# Side-chain replacements in a nanobody against a Pseudoduganella DUF4348 protein

The starting design is a 113-residue nanobody (VHH) modelled against the strands and adjoining loops of a DUF4348 domain-containing protein from Pseudoduganella. All structures are predictions, and each effect comes from comparing computed interfaces rather than from measurement.

Target sequence: MKFQQIITLFFALSASMPWPAQAAAACPADFKAFVGKFESDPAFQRKHTRFPLAASRIDNQSQDEPFEVKYVIQDTSDKDAQRATWPTRARQASAGLKRTIAPEPGGVRAVTFSQPGTDYMFSFYFKKAGACWALVRFADHSL

Starting nanobody: DVQLQASGGGSVQAGGSLRLSCVASQNISSMLFMGWYRQVPGSQRERVALILGDDILYAGSVEGRFTISRDNAKNSIYLQMNNLKPEDSAVYYCRAPSRDTYWGQGTQVTVSS

Structure prediction before any mutation:
């Protein structure tokens, strides 16, 4: 039995209405506004994430001193990419995450999520990249 | 690398007070967070109190009894521990943001009933 499925690609023709072309999303000059767009727009988030993404976590599995484990997230399909996923607003609310934005040395800006009363805490680090910002590092500070 | 040195531990009876100090080797005013952690034998190290930017976070078990503070001029953080309980007995460590964080030796707190 041979079933050849002919996949018919329907090209939807764009409406002929003269909408202004959506300008390539201009980068908000203000970092808080950039973070808002980064959080809410998946295409903008991918465009402004620098891969390979430097990442780290803390190994606290033993009674010995906790230590940092460094790794690299190659792209969005990497098995470790879910560990560095920006939390949705629903996830932030359900987990009671507090957001803190702070400057770091070298012109870096950090956005840190923390759950009060626990060890759960992780940071996204952004560098200025031309007129915009790019995510360049993720760190899971949780023990 | 940031080097941290914790001190001020000791033995006290339950209900007593201690003040821990932590001196950093680098300027702490630019650090994303600094905090106090503790570890009892047989357990994993846990967060006690944290300064994160302008925010302060406490473990539920110490809130209202412990106070973290920062003195940027002295490159130091402190933990004022009041109304100490036997379950507060641990080695206390200070922490700063670093990819190669040095925890140091910590300082022993022993609270007897």
């Amino acid at each position: 039995m041979k079933f050849q499925q002919i996949i018919t690609l329907f090209f939807a023709l764009s409406a002929s209405m003269p909408w202004p072309a959506q300008a390539a999303a201009a980068c908000p000059a203000d970092f808080k506004a950039f973070v808002g767009k980064f959080e809410s727009d998946p295409a903008f988030q991918r465009k402004h994430t620098r891969f390979p993404l430097a990442a780290s976590r803390i190994d606290n599995q033993s009674q010995d001193e906790p230590f940092e484990v460094k790794y690299v997230i190659q792209d969005t399909s990497d098995k470790d990419a879910q560990r560095a996923t920006w939390p949705t607003r629903a996830r932030q609310a359900s987990a009671g995450l507090k957001r803190t934005i702070a400057p770091e040395p070298g012109g870096v800006r950090a956005v840190t999520f923390s759950q009060p009363g626990t060890d759960y805490m992780f940071s996204f680090y952004f560098k200025k990249a031309g007129a915009c910002w790019a995510l360049v590092r993720f760190a899971d500070h949780s023990l | 690398d940031v080097q941290l040195q914790a001190s001020g531990g000791g033995s006290v009876q339950a209900g007593g007070s201690l003040r821990l100090s932590c001196v950093a080797s680098q300027n702490i005013s630019s650090m994303l967070f600094m905090g106090w952690y503790r570890q009892v034998p047989g357990s994993q190290r846990e967060r006690v109190a944290l300064i994160l930017g302008d925010d302060i976070l406490y473990a539920g078990s110490v809130e209202g009894r412990f106070t973290i503070s920062r003195d940027n001029a002295k490159n130091s953080i402190y933990l004022q521990m009041n109304n100490l309980k036997p379950e507060d007995s641990a080695v206390y460590y200070c922490r700063a943001p670093s990819r190669d964080t040095y925890w140091g030796q910590g300082t022993q707190v022993t609270v007897s009933s």

Numbering is sequential along each chain, and residues belong to the binder unless marked as the target's. Framework residues Tyr37, Arg45 and Trp103 cover a patch formed by target Glu65, Pro66 and Leu143. Phe33 of CDR1 and Leu50 of CDR2 meet at target Met121. Salt bridges join Asp55 of CDR2 to target Lys98, and Asp100 of CDR3 to target Lys70.

## The CDRs on the target strands

The first candidate changes Ser30 to Lys and Phe33 to Ile. Ser30 grazes target Glu104 and Pro105, while Phe33 rests on target Met121 and His141. The pair is predicted to be strongly deleterious. No reliable binding arrangement emerges, possibly because isoleucine cannot cover the same surface as a flat ring, although Lys30 may contribute.

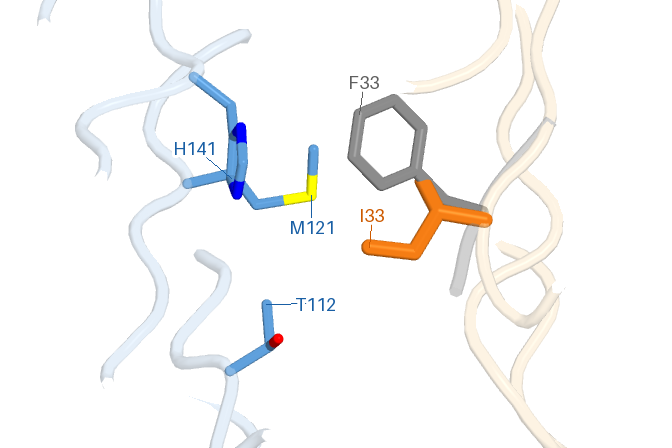
Phe33 to Ile, overlaid on the earlier pose near target Met121 and His141, with the old side chain gray, the new one orange and target residues blue. Here and below, any dashes link polar atoms that lie close in one sampled model; only those that persist from model to model count as bonds in the text.

The next candidate combines Asp55 to Glu, Ala59 to Tyr and Arg99 to Lys. Asp55 pairs with target Lys98 and hydrogen-bonds to target Thr100, Ala59 skims target Gly117, and Arg99 lies near the like-charged target Lys70. It ranks far worse than the start and cannot be placed with confidence. Every charge is conserved, which suggests a problem of size or shape.

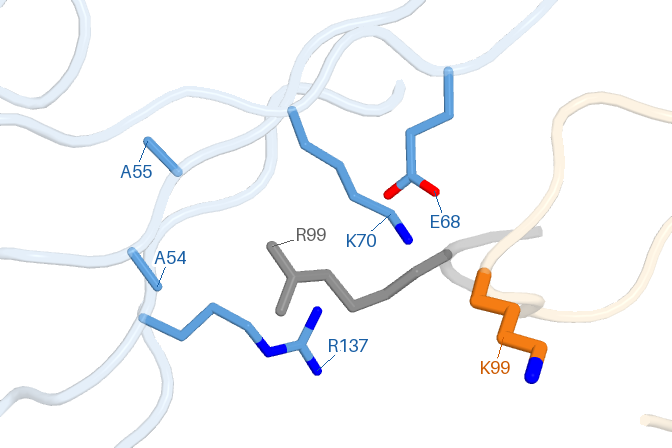
Arg99 to Lys, overlaid on the earlier pose near target Glu68, Lys70 and Arg137.

Leu52 to Ser and Asp55 to His alter the leucine lying on target Thr100 and Thr112 and the partner of target Lys98. The predicted effect is strongly negative. The pose becomes uncertain, plausibly because a nonpolar surface and a negative charge disappear together.

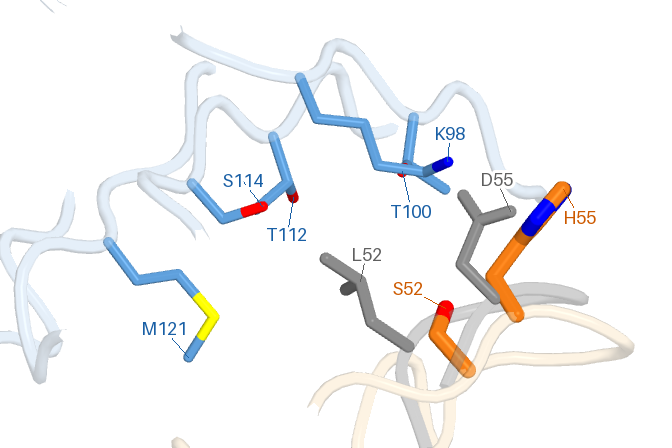
Leu52 to Ser and Asp55 to His, overlaid on the earlier pose near target Lys98, Thr100 and Thr112.

Met31 to His and Arg99 to His affect a faint contact with target Glu104 and the positive charge near target Lys70. The result is predicted to be neutral, and the starting design is kept. Both histidines make only marginal contact. Elsewhere, a new salt bridge from Arg47 to target Asp119 may offset contacts lost by Leu32, Arg95 and Trp103.

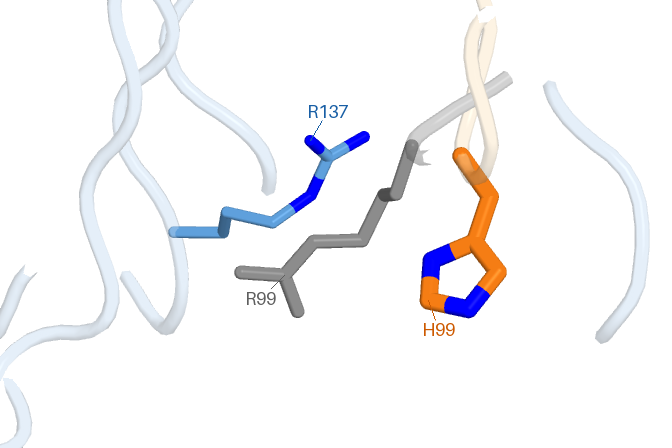
Arg99 to His near target Arg137, with the earlier binder overlaid on the new pose.

Leu57 to Phe enlarges a CDR2 residue that only just reaches target Lys98 and Ser114. This candidate is a better predicted binder and becomes the best design so far. The ring lies against target Lys98 and Pro116, whose hydrocarbon portions probably offer a surface that leucine leaves largely uncovered.

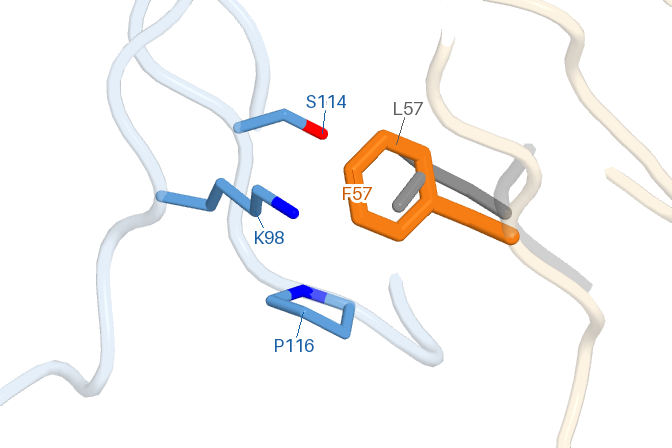
Leu57 to Phe beside target Lys98, Ser114 and Pro116.

With Phe57 in place, the next replacements are Phe33 to Asp, Leu52 to His and Gly53 to His. Phe33 covers target Met121 and His141, Leu52 covers target Thr100 and Thr112, and Gly53 brushes target Thr100. The combination is expected to hurt greatly. Both histidines contact target Thr100 and His52 hydrogen-bonds to target Ser114, but Asp33 loses target His141. The added contacts may not repay the cost of putting polar groups into nonpolar positions.

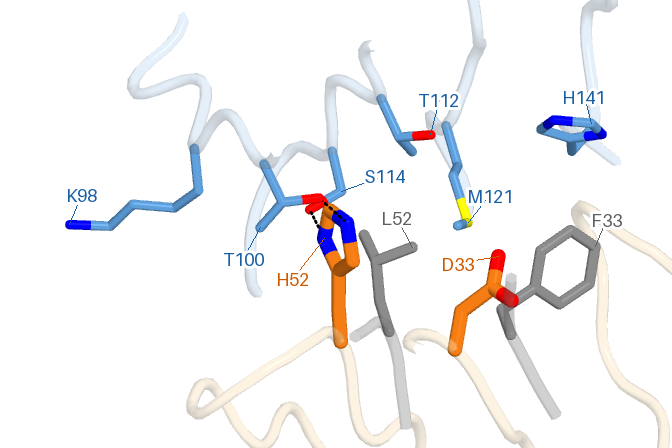
Leu52 to His and Phe33 to Asp among target Thr100, Thr112, Ser114, Met121 and His141.

Another candidate carries Phe33 to Thr, Arg99 to Tyr and Thr101 to Phe. Besides the ring on target Met121 and His141, this involves an arginine loosely adjoining target Glu68, Lys70 and Arg137, and a threonine whose backbone bonds to target Glu68. It ranks far below the best design so far. Tyr99 reaches target Glu104 and Phe101 spreads over target Ile58 and Pro66 through Glu68, yet Thr33 makes no lasting contact. Loss of the Phe33 ring is again a plausible cause.

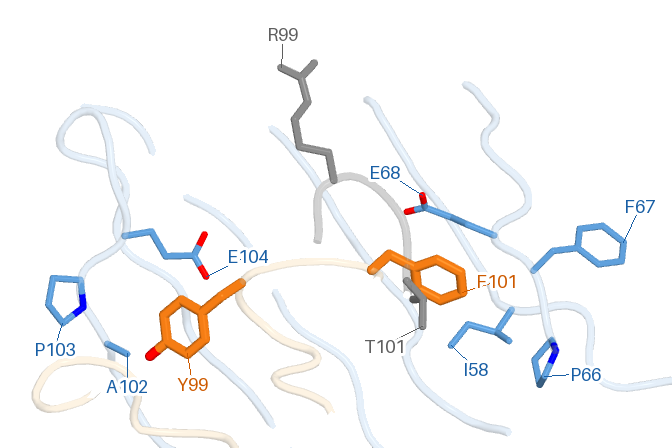
Thr101 to Phe and Arg99 to Tyr with target Ile58, Pro66, Phe67, Glu68 and Glu104.

Ser30 to Ala, Leu52 to Tyr and Phe57 to Trp follow. Ser30 grazes target Glu104, Leu52 sits on target Thr100 and Thr112, and Phe57 on target Lys98 and Pro116. This is a much poorer predicted binder, with no dependable pose. Two bulkier side chains may overcrowd the CDR2 contact.

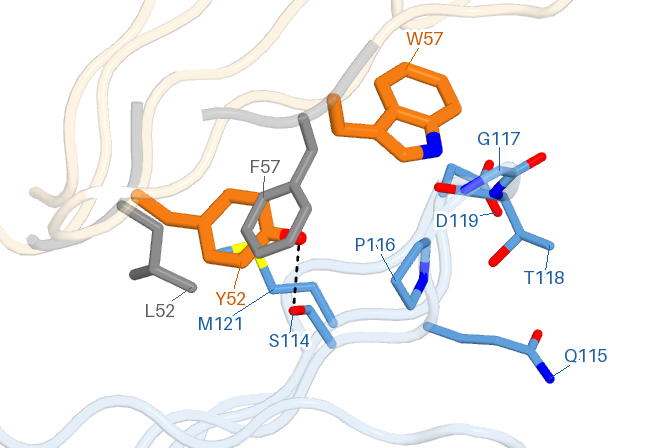
Leu52 to Tyr and Phe57 to Trp near target Ser114, Pro116 and Met121.

## CDR3 and the surface around target His141

Tyr58 to Arg changes a light contact with target Gly117, while Arg95 to Leu changes a residue that leans on target His141 and hydrogen-bonds to its backbone. Together they have a strongly negative predicted effect. Neither new residue holds a contact, and leucine's inability to supply that hydrogen bond is a likely factor.

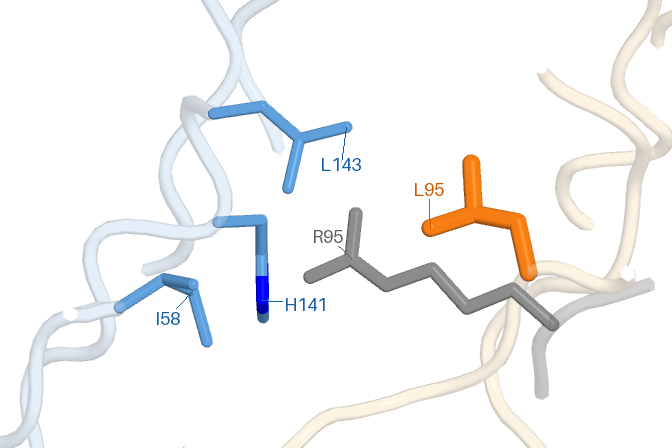
Arg95 to Leu near target Ile58, His141 and Leu143.

Ser29 to Arg, Pro97 to Tyr and Ser98 to Gly involve positions that lack steady contacts, apart from Ser98 brushing target Glu68. The set is predicted to be strongly beneficial, and all three are carried forward. Tyr97 hydrogen-bonds to target Glu68 and Arg137 and rests on target His141, while the Arg99 backbone gains a bond to target Arg137. Arg29 and Gly98 stay clear of the target. Tyr97 offers the most direct explanation, but a more flexible loop or the added charge could also matter.

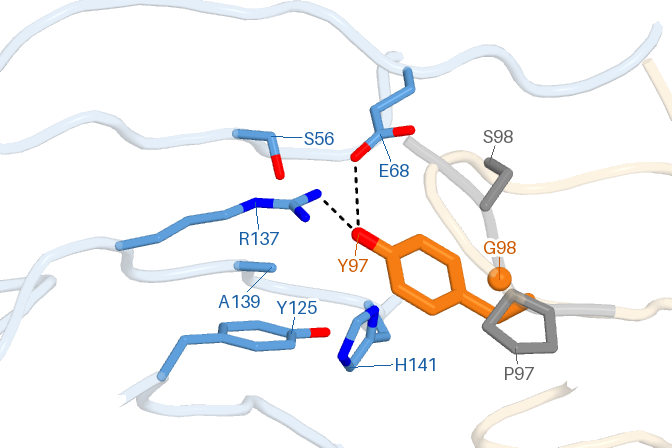
Pro97 to Tyr and Ser98 to Gly near target Glu68, Arg137 and His141.

Phe57 to Gln and Tyr97 to Lys then exchange two rings, the first now on target Lys98, Ser114 and Pro116, the second among target Glu68, Arg137 and His141. The candidate ranks better and becomes the best design so far. Gln57 hydrogen-bonds to target Ser114 and stays on target Pro116. Lys97 forms a salt bridge with target Glu68 and stays on target His141. Each appears to combine packing with a suitable polar partner, though their contributions cannot be separated.

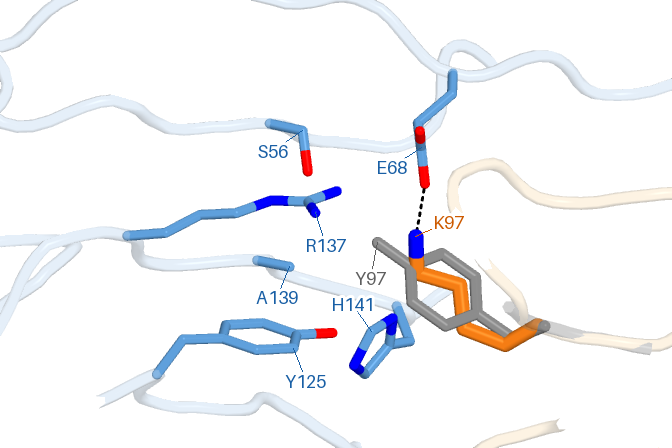
Tyr97 to Lys near target Glu68, Arg137 and His141.

Met31 to Phe and Asp54 to Glu, both away from the target, accompany Lys97 to Tyr at the salt bridge with target Glu68. The ranking is about the same, so none is kept. Phe31 and Glu54 remain out of contact, and Tyr97 regains its bonds to target Glu68 and Arg137. Tyrosine and lysine thus seem comparably suited to this site.

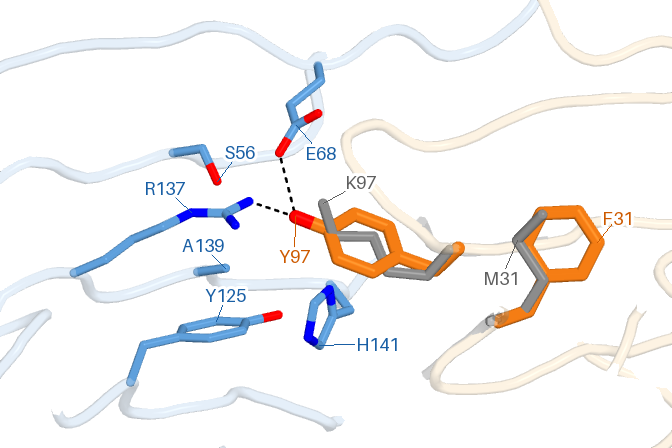
Lys97 to Tyr and Met31 to Phe, with target Glu68, Tyr125, Arg137 and His141.

## The flanks near target Glu104 and Lys70

Leu32 to Tyr is paired with Tyr58 to Ile. Leu32 lightly touches a broad patch including target Ala110, Thr112 and Tyr125, and Tyr58 skims target Gly117. The pair is expected to hurt substantially. Tyr32 settles against target Glu104 and Ile58 remains marginal, while Arg45, Gln57 and Thr101 lose contacts. These scattered losses suggest that the binder shifts, perhaps to accommodate the larger residue 32.

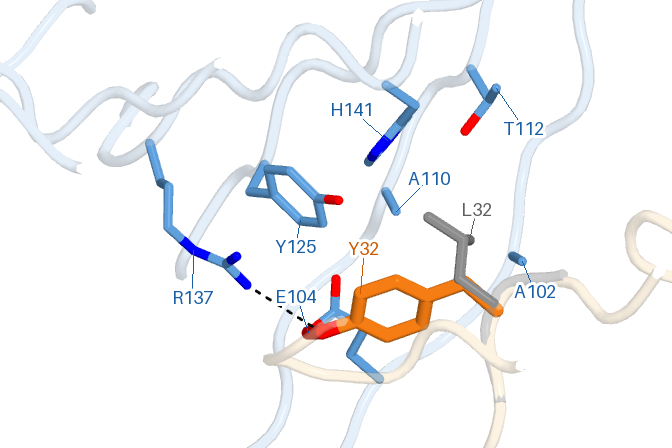
Leu32 to Tyr among target Ala102, Glu104, Ala110 and Tyr125.

Met31 to Phe returns at its non-contacting position, now with Asp100 to Ser. Asp100 bridges to target Lys70 but also lies near the like-charged target Glu68. The predicted effect is neutral, and neither replacement is retained. Phe31 stays off the target and Ser100 hydrogen-bonds to target Glu68, so that bond and reduced repulsion may balance the lost salt bridge.

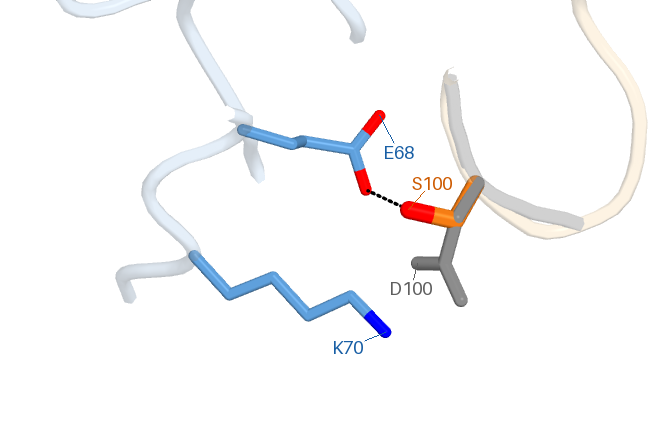
Asp100 to Ser beside target Glu68 and Lys70.

## The contacts at target Lys98 and Met121

Leu50 to Ile, Asp55 to Asn and Lys97 to Ile modify the packing against target Met121 and the salt bridges to target Lys98 and Glu68, respectively. A far poorer predicted binder results. Asn55 hydrogen-bonds to target Lys98 and Ile97 still meets target His141, but both bridges are gone and Ile50 loses contact. Phe33 also leaves target His141, and any of these losses could contribute.

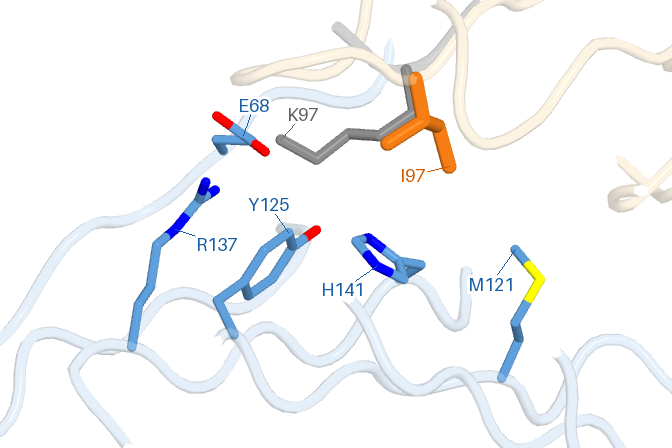
Lys97 to Ile near target Glu68, Met121 and His141.

Asp55 to Asn alone changes the partner of target Lys98 to an uncharged residue of similar shape. It is predicted to be strongly deleterious. Asn55 hydrogen-bonds to target Thr100 instead, and Arg45 and Thr101 lose contacts elsewhere. Because the size hardly changes, the negative charge is probably what this position needs.

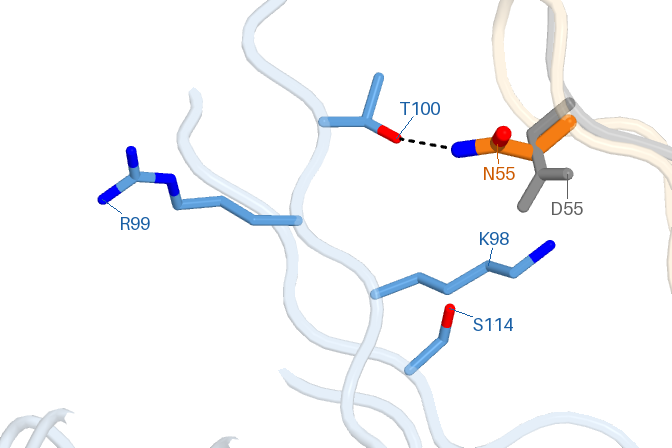
Asp55 to Asn beside target Lys98, Thr100 and Ser114.

Phe33 to Ile and Thr101 to Asp replace the ring on target Met121 and His141 and the threonine now against target Ile58. The candidate ranks far worse, and its placement is unresolved. The missing ring may be responsible, as may an added acid beside a nonpolar target residue.

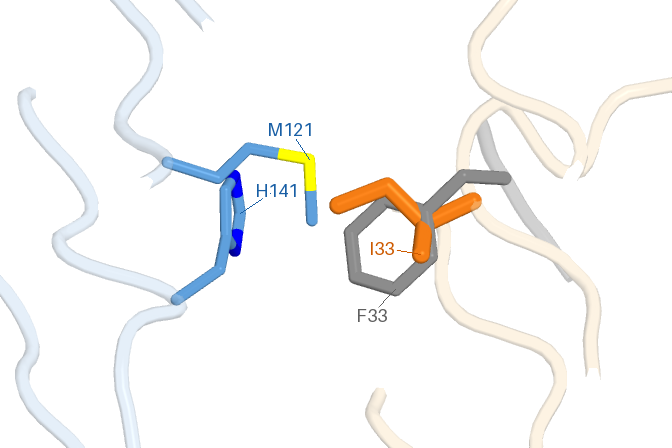
Phe33 to Ile, overlaid on the earlier pose near target Met121 and His141.

Leu50 to Phe and Asp55 to Leu change the residues facing target Met121 and Lys98, respectively. Their predicted effect is strongly negative. With no trustworthy pose, contacts cannot explain the result, although it fits the apparent need for a charge at position 55.

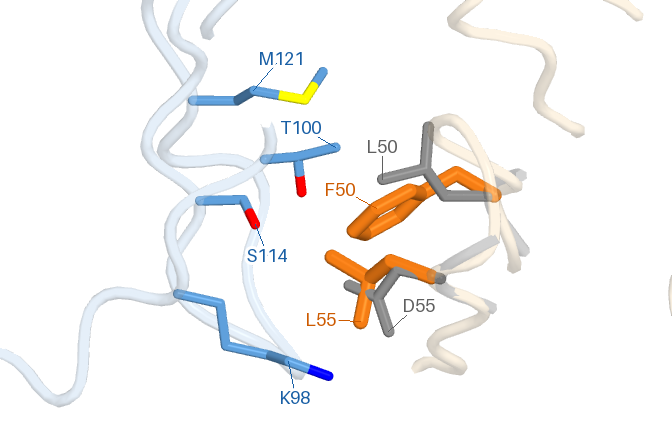
Asp55 to Leu and Leu50 to Phe, overlaid on the earlier pose near target Lys98 and Met121.

## The whole interface

The best design overall carries Ser29 to Arg, Leu57 to Gln, Pro97 to Lys and Ser98 to Gly. It ranks far better than the start, and its interface is predicted with confidence.

Final nanobody: DVQLQASGGGSVQAGGSLRLSCVASQNIRSMLFMGWYRQVPGSQRERVALILGDDIQYAGSVEGRFTISRDNAKNSIYLQMNNLKPEDSAVYYCRAKGRDTYWGQGTQVTVSS

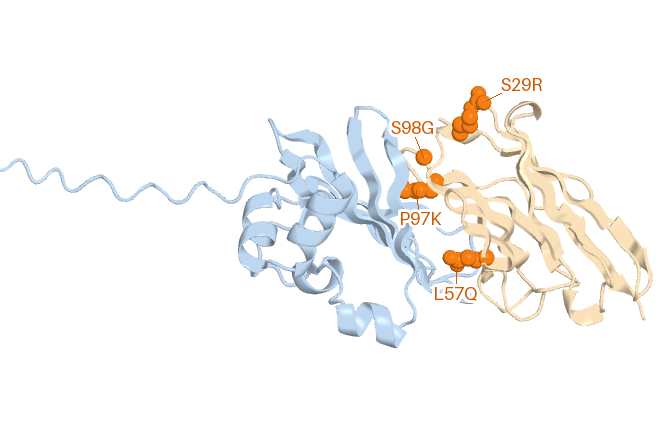
The final complex, with the target pale blue, the binder pale orange and side chains that differ from the start as orange spheres.

The predictions favor a binder that keeps aspartate at position 55 opposite target Lys98, a preference supported by a single replacement. Evidence from combined replacements also favors Phe33 on target Met121 and His141, leucines at 32, 50 and 52, and Arg95 bonded to the backbone of target His141. The framework contacts of Tyr37, Arg45, Arg47 and Trp103 are present in both the starting and final designs, but these residues are never varied.

The predicted gains accompany new contacts at underused positions. Position 57 suits a side chain that reaches target Pro116, either phenylalanine or a glutamine that also bonds to target Ser114. Position 97, alongside Gly98, suits lysine or tyrosine, long enough to lie on target His141 and offer a polar tip to target Glu68. Positions 31, 54, 99 and 100 appear to tolerate some change.

The predictions disfavor neutralizing Asp55, removing the Phe33 ring, and making Leu52 polar or bulkier. In these candidates, extra contacts elsewhere never make up for such changes.